User: An aspartate on a helix of a bacterial DUF1801 domain-containing protein is ringed by residues from both chains of a designed antibody Fv. How do swaps in the antibody affect this site?

The target is: MSPAPQPHIPEVEAWFATTGDREPDLRAVDALIREHAPHLRPAMSGDMIGYGLIDYRPRSAKETRQLPILSLANQKRHMSLYACAVIDGEYVAELYADRLGSVSCGKSCIRFTRADRLDQAGLAEMLATIDERYARGDTLYG

The starting antibody is: VH: DVQLQESGPGLVKPSQSLSLTCTVTGYSIPDALFLNWIRQFPGNKLEWMGYIGNQGYTDYNPSLKSRISITRDTSKNQFFLQLNSVTTEDTATYYCAIMRRRSDYWGQGTLVTVSA VL: DIVLTQSPTIMSVSPGEKVTLTCSASSSVDSNNFYWYQQKPGSSPKVWIYSASKLASGVPARFSGSGSGTSYSLTISSMEAEDAASYFCLQTSLDGWTFGGGTKLELK

Predicted complex (target, then binder):
């Protein structure tokens, strides 16, 4: 049995298997998230990889649900990194919009067609900033 | 209230280094995401020089990259500009700024003249 | 480097008139990375419009921004005396951040 260099739980590995030609790009972004935001543990969140799942219970629900700080999605026309973290009333992805590269950047959504369109240094700083604030117990919800 | 104040020599000789300090009060530098230096030339043209981020990553204007350094001292709530090998073309008003997309904080600016 | 061109360098406008300031880019700029700054004499610049069309904090509603690609504009629906200032466009691409040369807006 060969050692896995970046093991994921089986559900996440199964998700990567569904991503076709985008798998290398999605794995590259996942690797950056895991390297620079290690406190944000990965797990499946619907049809996306969620990182840093926070338990919450909506008022109308009987069961606790999980809300990720980051989500990596494979969508019809692009891939997306959702970052729901807020600092000083502003989404972190919007604060970093000038450092994320040739990508479409919304309030909490970074849309990209290839991983090499992302500025890896800018993305790494954003991820590390989110991770640091999460680890010290800051409230990050938007 | 947030205040930024530039300090340093107002006169520098050609070929020497220009060094400026930005002192920040009312805002903690570890919380600031982008700590910038911007200069304004005679004739009012603005030039972004570079920034340092809250994780220590720097990014510089490509035209200055070979001679600029931006650093910070979070214990003193200060960040710094060093520009090496100056010429008279570096004569400008230098601003430090915390640039946020919806709002920003700028110092008042300090004039630095490069003259023999 | 992306060159931002603002013309004219000085514009004189009567109170109550509509003002349109323009900024042209030498190559395409993502509107999310496009800004306008205001600077009054003796003061530092202030962010005025971000993401091409969104008003910065405290900016009066008479201001608006529009554009995409290589052509952007700032509009004042009705000129007021306090609007007299220099206005600079800024783009923040990873090829290097650049400001336009500015337009000085004067009250007639």
């Amino acid at each position: 049995m060969s050692p896995a260099p970046q093991p994921h739980i089986p559900e996440v590995e199964a998700w990567f298997a569904t991503t076709g030609d985008r798998e290398p790009d999605l794995r590259a972004v996942d690797a950056l998230i895991r390297e620079h935001a290690p406190h944000l543990r990965p797990a499946m969140s619907g049809d996306m990889i969620g990182y840093g799942l926070i338990d919450y219970r909506p008022r109308s629900a009987k069961e606790t649900r999980q809300l990720p700080i980051l989500s990596l999605a494979n969508q019809k026309r692009h891939m997306s990194l959702y970052a729901c973290a807020v600092i000083d009333g502003e989404y972190v992805a919007e604060l970093y919009a000038d450092r994320l590269g040739s990508v479409s950047c919304g309030k909490s959504c970074i849309r990209f067609t290839r991983a090499d369109r992302l500025d890896q240094a800018g993305l790494a700083e954003m991820l590390a900033t989110i991770d640091e604030r999460y680890a010290r117990g800051d409230t990050l919800y938007g | 209230d947030v205040q930024l104040q530039e300090s340093g020599p107002g006169l520098v000789k050609p070929s020497q280094s220009l060094s400026l300090t930005c002192t920040v009060t009312g805002y903690s530098i570890p919380d600031a995401l982008f700590l910038n230096w911007i200069r304004q030339f005679p004739g009012n043209k603005l030039e972004w020089m570079g920034y340092i981020g809250n994780q220590g990553y720097t990014d510089y204007n490509p035209s200055l990259k070979s001679r600029i350094s931006i650093t910070r001292d979070t214990s003193k709530n200060q960040f710094f500009l060093q520009l090496n090998s100056v010429t008279t073309e570096d004569t400008a008003t230098y601003y430090c700024a915390i640039m946020r997309r919806r709002s920003d904080y700028w110092g008042q600016g300090t004039l630095v003249t490069v003259s023999a | 480097d992306i060159v931002l061109t603002q013309s004219p360098t000085i514009m004189s406008v009567s109170p109550g008139e509509k003002v349109t300031l323009t900024c042209s880019a030498s190559s395409s700029v993502d509107s999310n990375n496009f800004y306008w700054y205001q600077q009054k004499p003796g003061s530092s610049p202030k962010v005025w419009i971000y993401s091409a069309s969104k008003l910065a904090s405290g900016v009066p509603a008479r201001f608006s921004g529009s554009g995409s690609g290589t052509s952007y504009s700032l509009t004042i629906s009705s000129m007021e005396a306090e609007d007299a200032a220099s206005y600079f466009c800024l783009q923040t691409s990873l090829d290097g951040w650049t400001f336009g040369g500015g337009t000085k807006l004067e009250l007639k």

Advisor: That is target Asp98, numbering sequentially along each chain rather than by an antibody scheme. All structures and outcomes here are computed, and none rests on a binding measurement. Initially, target Asp98 forms a salt bridge with heavy-chain Arg101 and hydrogen bonds with light-chain Asn33, Tyr35 and Thr92. Heavy-chain Leu33 and Phe34 cover target Leu95, while CDR-H2 lies along the helix bearing target Glu125 and Thr129. Each variant is compared with the template, the best design so far.

User: What comes of methionine in place of heavy-chain Tyr27, lysine in place of Gly53 and valine in place of Tyr57, with tyrosine in place of light-chain Thr92?

Advisor: The predicted effect is strongly negative. No reliable pose emerges, so the new contacts are unknown. In the template, heavy-chain Tyr27 grazes target Asp88, heavy-chain Gly53 and Tyr57 lie by target Glu125, and light-chain Thr92 bonds to target Asp98. Lysine may crowd the helix and valine offers less surface than a ring, but no single swap can be blamed.

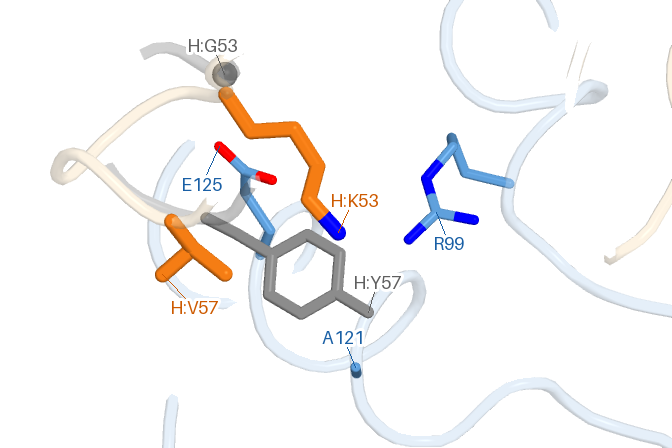
Valine in place of heavy-chain Tyr57 and lysine in place of Gly53, laid onto the earlier pose near target Arg99, Ala121 and Glu125, with old side chains gray, new ones orange and target residues blue. Here and below, any dashes link polar atoms that lie close in one sampled model; the description keeps to bonds found in a majority of the models.

User: How about tyrosine in place of heavy-chain Gln55 and glutamine in place of Asp59, with tyrosine in place of light-chain Asn33 and threonine in place of Trp97?

Advisor: This variant is predicted to be severely damaging and has no dependable pose. Heavy-chain Asp59 has no steady contact to lose, but heavy-chain Gln55 hydrogen-bonds to target Glu125 and Glu132, and both light-chain residues touch target Asp98. Disturbing two patches together may be too much.

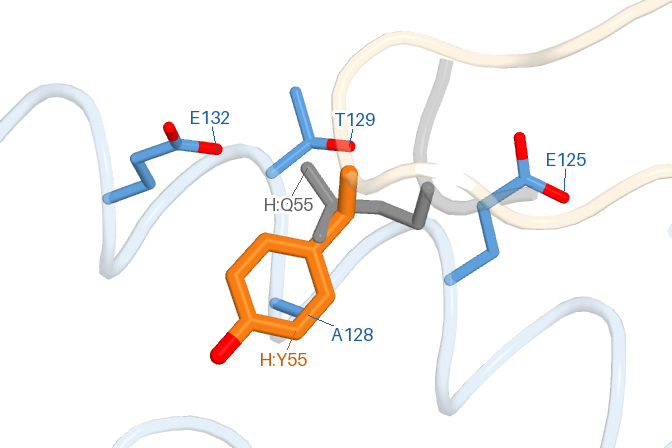
Tyrosine in place of heavy-chain Gln55, with target Glu125, Ala128, Thr129 and Glu132.

User: And threonine in place of heavy-chain Gln55, tyrosine in place of Asp59 and proline in place of Met99, plus isoleucine in place of light-chain Thr92?

Advisor: The set is predicted to be tolerated, with no clear gain, so the template stays. Heavy-chain Thr55 and light-chain Ile92 give up hydrogen bonds but still pack, the former on target Ala128 and Glu132, the latter on target Asp98. Heavy-chain Tyr59 reaches target Arg99, while heavy-chain position 99 stays out of contact. Gains and losses may cancel.

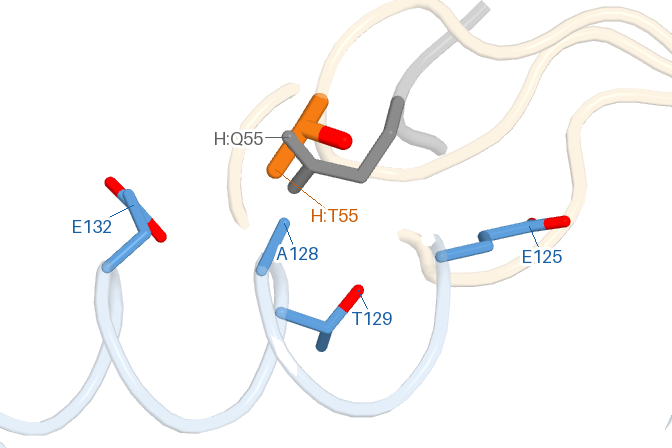
Threonine in place of heavy-chain Gln55, with target Glu125, Ala128, Thr129 and Glu132.

User: What does serine in place of heavy-chain Gly53 do alone?

Advisor: The modelled interface deteriorates sharply, leaving no trustworthy pose. This CDR-H2 glycine only brushes target Glu125. Since the variant with lysine here also fares badly, the loop probably needs either the space or the backbone freedom that glycine provides.

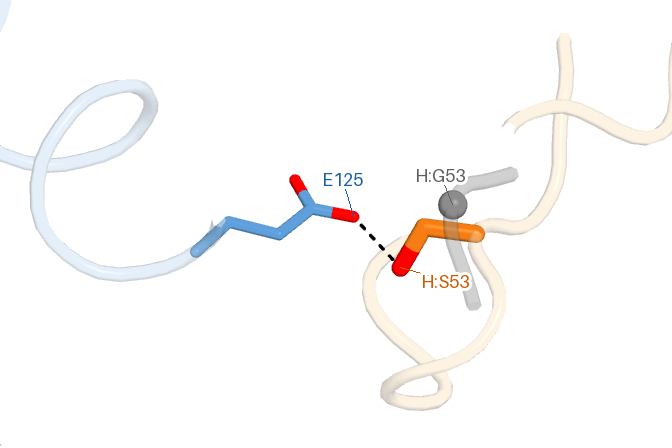
Serine in place of heavy-chain Gly53, with target Glu125.

User: What about leucine in place of heavy-chain Asn54?

Advisor: It is predicted to improve binding and joins the template. Leucine keeps the backbone hydrogen bond to target Glu125 but cannot make asparagine's bond to target Thr129. The pose shifts: heavy-chain Asp31 and Ala32 gain backbone hydrogen bonds with target Asp88, while heavy-chain Leu33 and Phe34 leave target Leu95. The benefit may come from this rearrangement, as leucine's own contacts do not explain it.

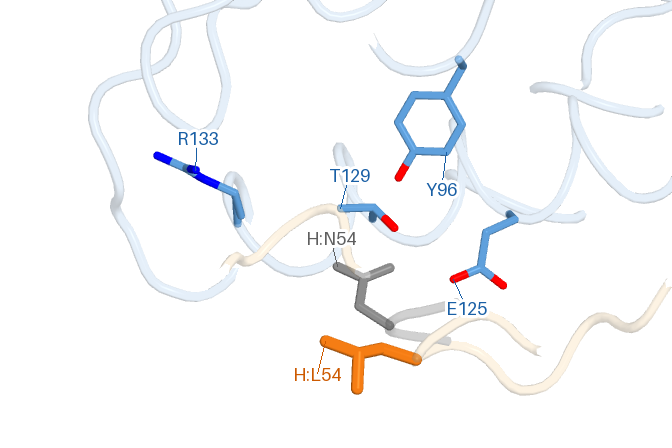
Leucine in place of heavy-chain Asn54, with target Tyr96, Glu125, Thr129 and Arg133.

User: How does tyrosine in place of heavy-chain Asp59 fare by itself?

Advisor: It is heavily disfavored by the calculation, which finds no convincing pose. This CDR-H2 aspartate now sits near target Asp119, so removing its charge might seem helpful. The same tyrosine is tolerated in the earlier combination that retains heavy-chain Asn54, suggesting that its fit depends on the pose or its neighbors.

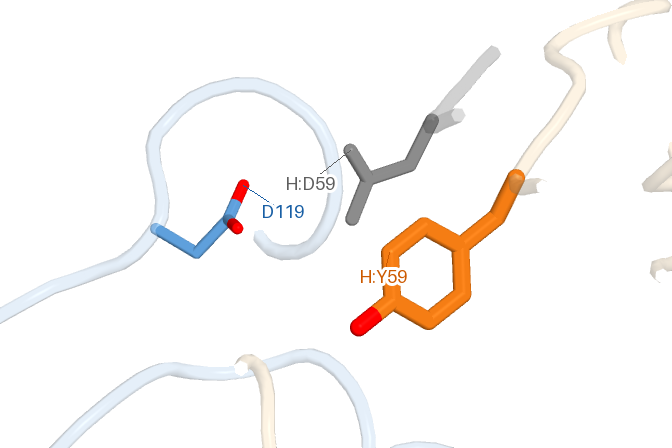
Tyrosine in place of heavy-chain Asp59, with target Asp119.

User: And serine in place of heavy-chain Asp31?

Advisor: The predicted effect is neutral, and the swap is not kept. In CDR-H1, the aspartate forms a salt bridge with target Arg133 but lies close to the like-charged target Asp88. Serine hydrogen-bonds to both, plausibly shedding an attraction and a repulsion of similar weight.

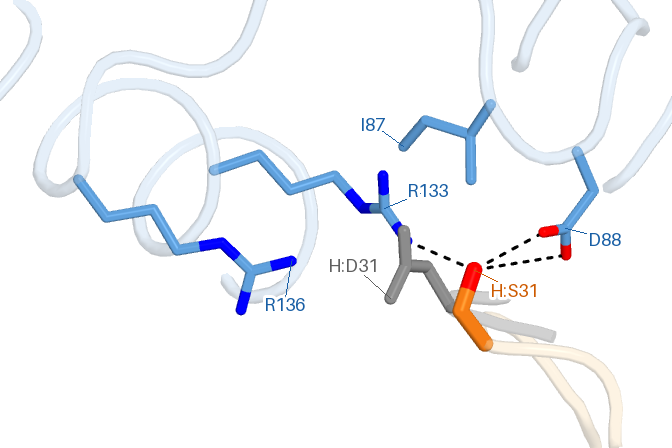
Serine in place of heavy-chain Asp31, with target Ile87, Asp88, Arg133 and Arg136.

User: What happens with lysine in place of heavy-chain Arg101?

Advisor: It is predicted to impair binding greatly, and no pose can be assigned with confidence. This CDR-H3 arginine only skims target Glu94 and Ala97 in the template, so its contacts leave the loss unexplained. Lysine preserves the charge, which hints that arginine's reach or its broad hydrogen-bonding head matters.

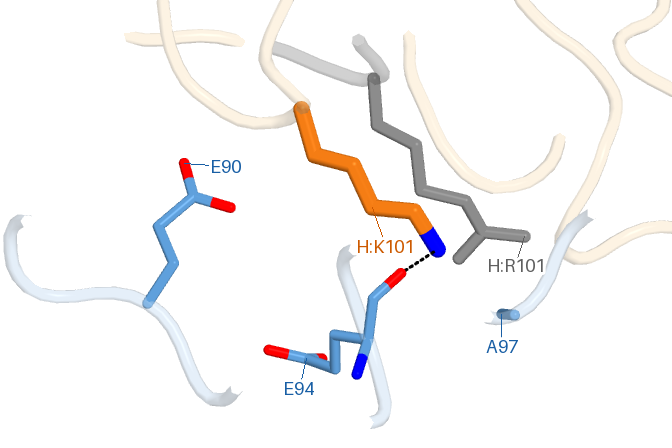
Lysine in place of heavy-chain Arg101, with target Glu90, Glu94 and Ala97.

User: Suppose the heavy chain takes asparagine in place of Leu54, phenylalanine in place of Tyr57, tyrosine in place of Asp59 and arginine in place of Met99?

Advisor: The modelled interface improves, and all four swaps enter the template. The pose shifts again, with heavy-chain Asn54 regaining its bond to target Thr129 and heavy-chain Phe34 returning to target Leu95. Heavy-chain Phe57 loses tyrosine's hydrogen bonds to target His36 and Glu125 but still covers target Ala121, Ala124 and Glu125, a largely nonpolar surface suited to a plain ring.

Heavy-chain Tyr59 rests on target Arg99, as aromatic rings often do on arginine, again in the company of heavy-chain Asn54. Heavy-chain Arg99 has no steady contact here. The credit belongs to the combination.

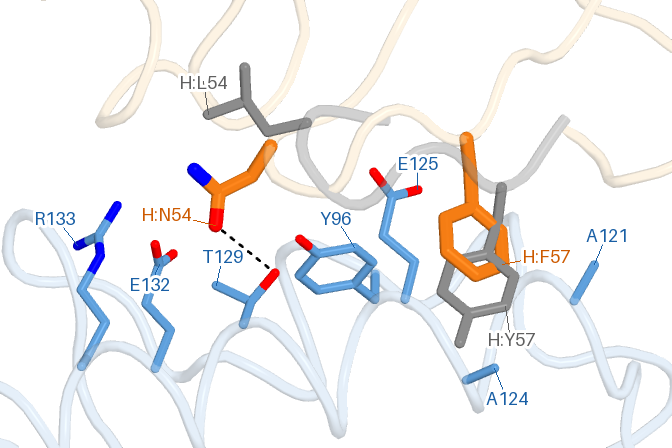
Phenylalanine in place of heavy-chain Tyr57 and asparagine in place of Leu54, with target Tyr96, Ala121, Ala124, Glu125, Thr129, Glu132 and Arg133.

User: What of phenylalanine in place of heavy-chain Asp31, alanine in place of Gln55 and tyrosine in place of Phe57, with leucine in place of light-chain Thr92?

Advisor: The predicted effect is negative, so the template stands. Heavy-chain Phe31 trades a salt bridge with target Arg136 for packing. Heavy-chain Ala55 loses the bond to target Glu132 and touches only target Ala128, while heavy-chain Tyr57 still lies on the helix. Light-chain Leu92 contacts target Asp98 without a hydrogen bond. The combined loss of polar contacts is a plausible cause.

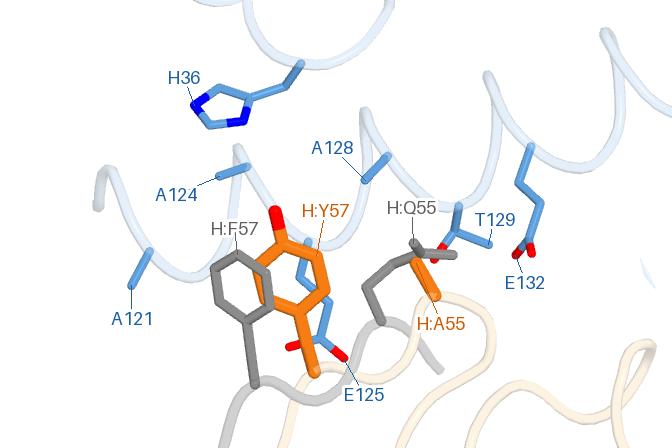
Tyrosine in place of heavy-chain Phe57 and alanine in place of Gln55, with target His36, Ala121, Ala124, Glu125, Ala128, Thr129 and Glu132.

User: And arginine in place of light-chain Thr92?

Advisor: This swap is predicted to be advantageous and is carried forward. The CDR-L3 arginine packs against target Asp98 without threonine's hydrogen bond, and no salt bridge appears. Positive charge near an acidic patch may still help, as may small adjustments in CDR-H2, where heavy-chain Phe57 gains contact with target Ala128.

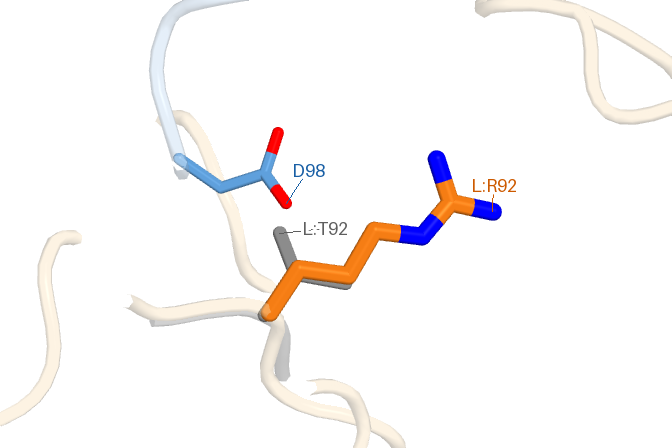
Arginine in place of light-chain Thr92, with target Asp98.

User: How about tryptophan in place of heavy-chain Tyr59?

Advisor: The modelled interface is essentially unchanged, and tyrosine stays. Both rings lie against target Arg99, so the larger one apparently adds little.

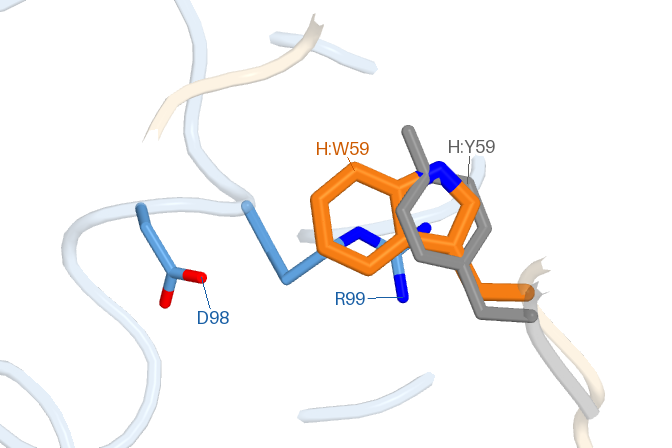
Tryptophan in place of heavy-chain Tyr59, with target Asp98 and Arg99.

User: What about threonine in place of heavy-chain Pro30 and phenylalanine in place of Ser103, with threonine in place of light-chain Leu94 and tyrosine in place of Trp97?

Advisor: The set is favored by the calculation and becomes the template. In CDR-L3, Tyr97 packs against target Asp98 and hydrogen-bonds to it, where tryptophan has no steady contact in the preceding template. Light-chain Thr94 loses leucine's contact with target Gly101 but keeps the backbone bond to target Asp98 and the packing on target Arg99 and Asp119. Neither new heavy-chain residue touches the target steadily. The tyrosine offers a likely explanation, though no variant isolates it.

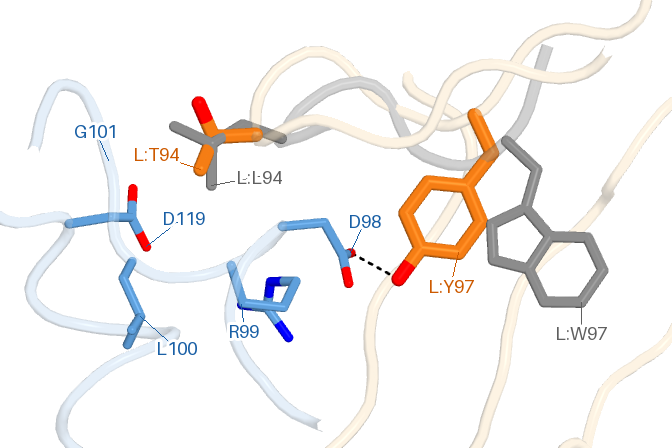
Threonine in place of light-chain Leu94 and tyrosine in place of Trp97, with target Asp98, Arg99, Leu100, Gly101 and Asp119.

User: And tyrosine in place of heavy-chain Phe57, with threonine in place of light-chain Ala52, threonine in place of Arg92 and leucine in place of Thr94?

Advisor: Together they are predicted to impair binding and are not adopted. Light-chain Thr92 regains its hydrogen bond to target Asp98, but light-chain Leu94 lacks the backbone bond to that residue, and light-chain position 52 stays out of contact. Heavy-chain Tyr57 gains a backbone bond to target Glu125 while leaving target Ala124 and Ala128. Removing the arginine plausibly contributes, given its predicted benefit alone.

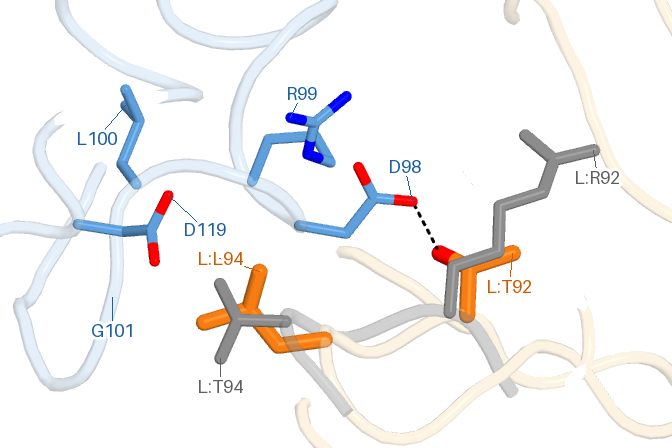
Leucine in place of light-chain Thr94 and threonine in place of Arg92, with target Asp98, Arg99, Leu100, Gly101 and Asp119.

User: What comes of leucine in place of heavy-chain Phe34, with glutamine in place of light-chain Asn32, glutamate in place of Thr94 and valine in place of Tyr97?

Advisor: The modelled interface deteriorates badly, and the pose shifts. Heavy-chain Leu34 loses phenylalanine's packing on target Leu95 and Tyr96. Light-chain Val97 makes no steady contact with target Asp98, and light-chain Glu94 brings negative charge close to target Asp119. Light-chain Gln32, like the asparagine, only grazes the surface. Any of the other three swaps could drive the loss.

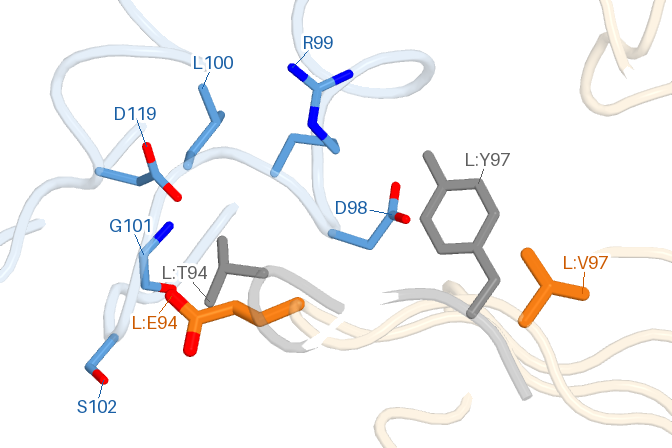
Glutamate in place of light-chain Thr94 and valine in place of Tyr97, with target Asp98, Arg99, Leu100, Gly101, Ser102 and Asp119.

User: Which design comes out best overall?

Advisor: It is the template carrying heavy-chain Thr30, Phe57, Tyr59, Arg99 and Phe103 with light-chain Arg92, Thr94 and Tyr97. Its interface is modelled with confidence and is predicted to be far better than the starting one.

Its sequence is: VH: DVQLQESGPGLVKPSQSLSLTCTVTGYSITDALFLNWIRQFPGNKLEWMGYIGNQGFTYYNPSLKSRISITRDTSKNQFFLQLNSVTTEDTATYYCAIRRRRFDYWGQGTLVTVSA VL: DIVLTQSPTIMSVSPGEKVTLTCSASSSVDSNNFYWYQQKPGSSPKVWIYSASKLASGVPARFSGSGSGTSYSLTISSMEAEDAASYFCLQRSTDGYTFGGGTKLELK

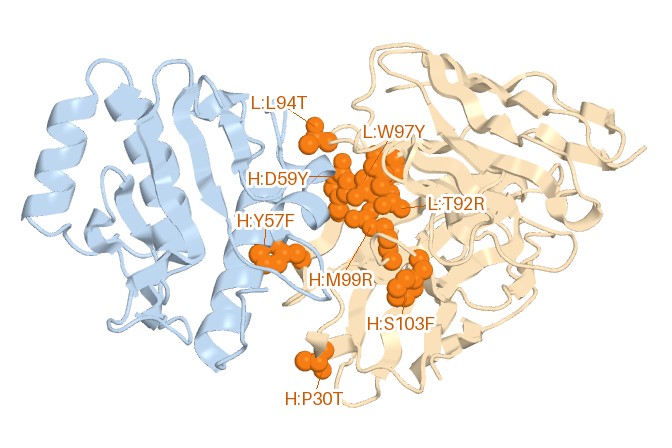
The whole final complex, with the target pale blue, the antibody pale orange and side chains that differ from the start shown as orange spheres.

User: So what does this target want from a binder?

Advisor: The predictions favor positive charge and hydrogen-bond donors around its acidic residues. In the best design, target Asp98 forms a salt bridge with heavy-chain Arg99, hydrogen-bonds to light-chain Tyr97 and the backbone of light-chain Thr94, and packs against light-chain Asn33 and Arg92. Heavy-chain Arg100, Arg101 and Arg102 pair with target Asp88, Glu90 and Glu94.

Aromatic rings suit the neighboring surfaces: heavy-chain Phe34 on target Leu95 and Tyr96, heavy-chain Phe57 on target Ala124 and Ala128, and, given the right context, tyrosine or tryptophan at heavy-chain position 59 on target Arg99. Heavy-chain Asp31 and Asn54 supply polar partners for target Arg136 and Arg133.

The clearest things to avoid, by the calculation, are replacing heavy-chain Gly53, putting lysine in place of heavy-chain Arg101, and adding heavy-chain Tyr59 alone to the Leu54 design. With less certainty, because these swaps come in groups, the predictions also disfavor shrinking the rings at heavy-chain position 34 and light-chain position 97, or placing an acidic side chain beside target Asp119.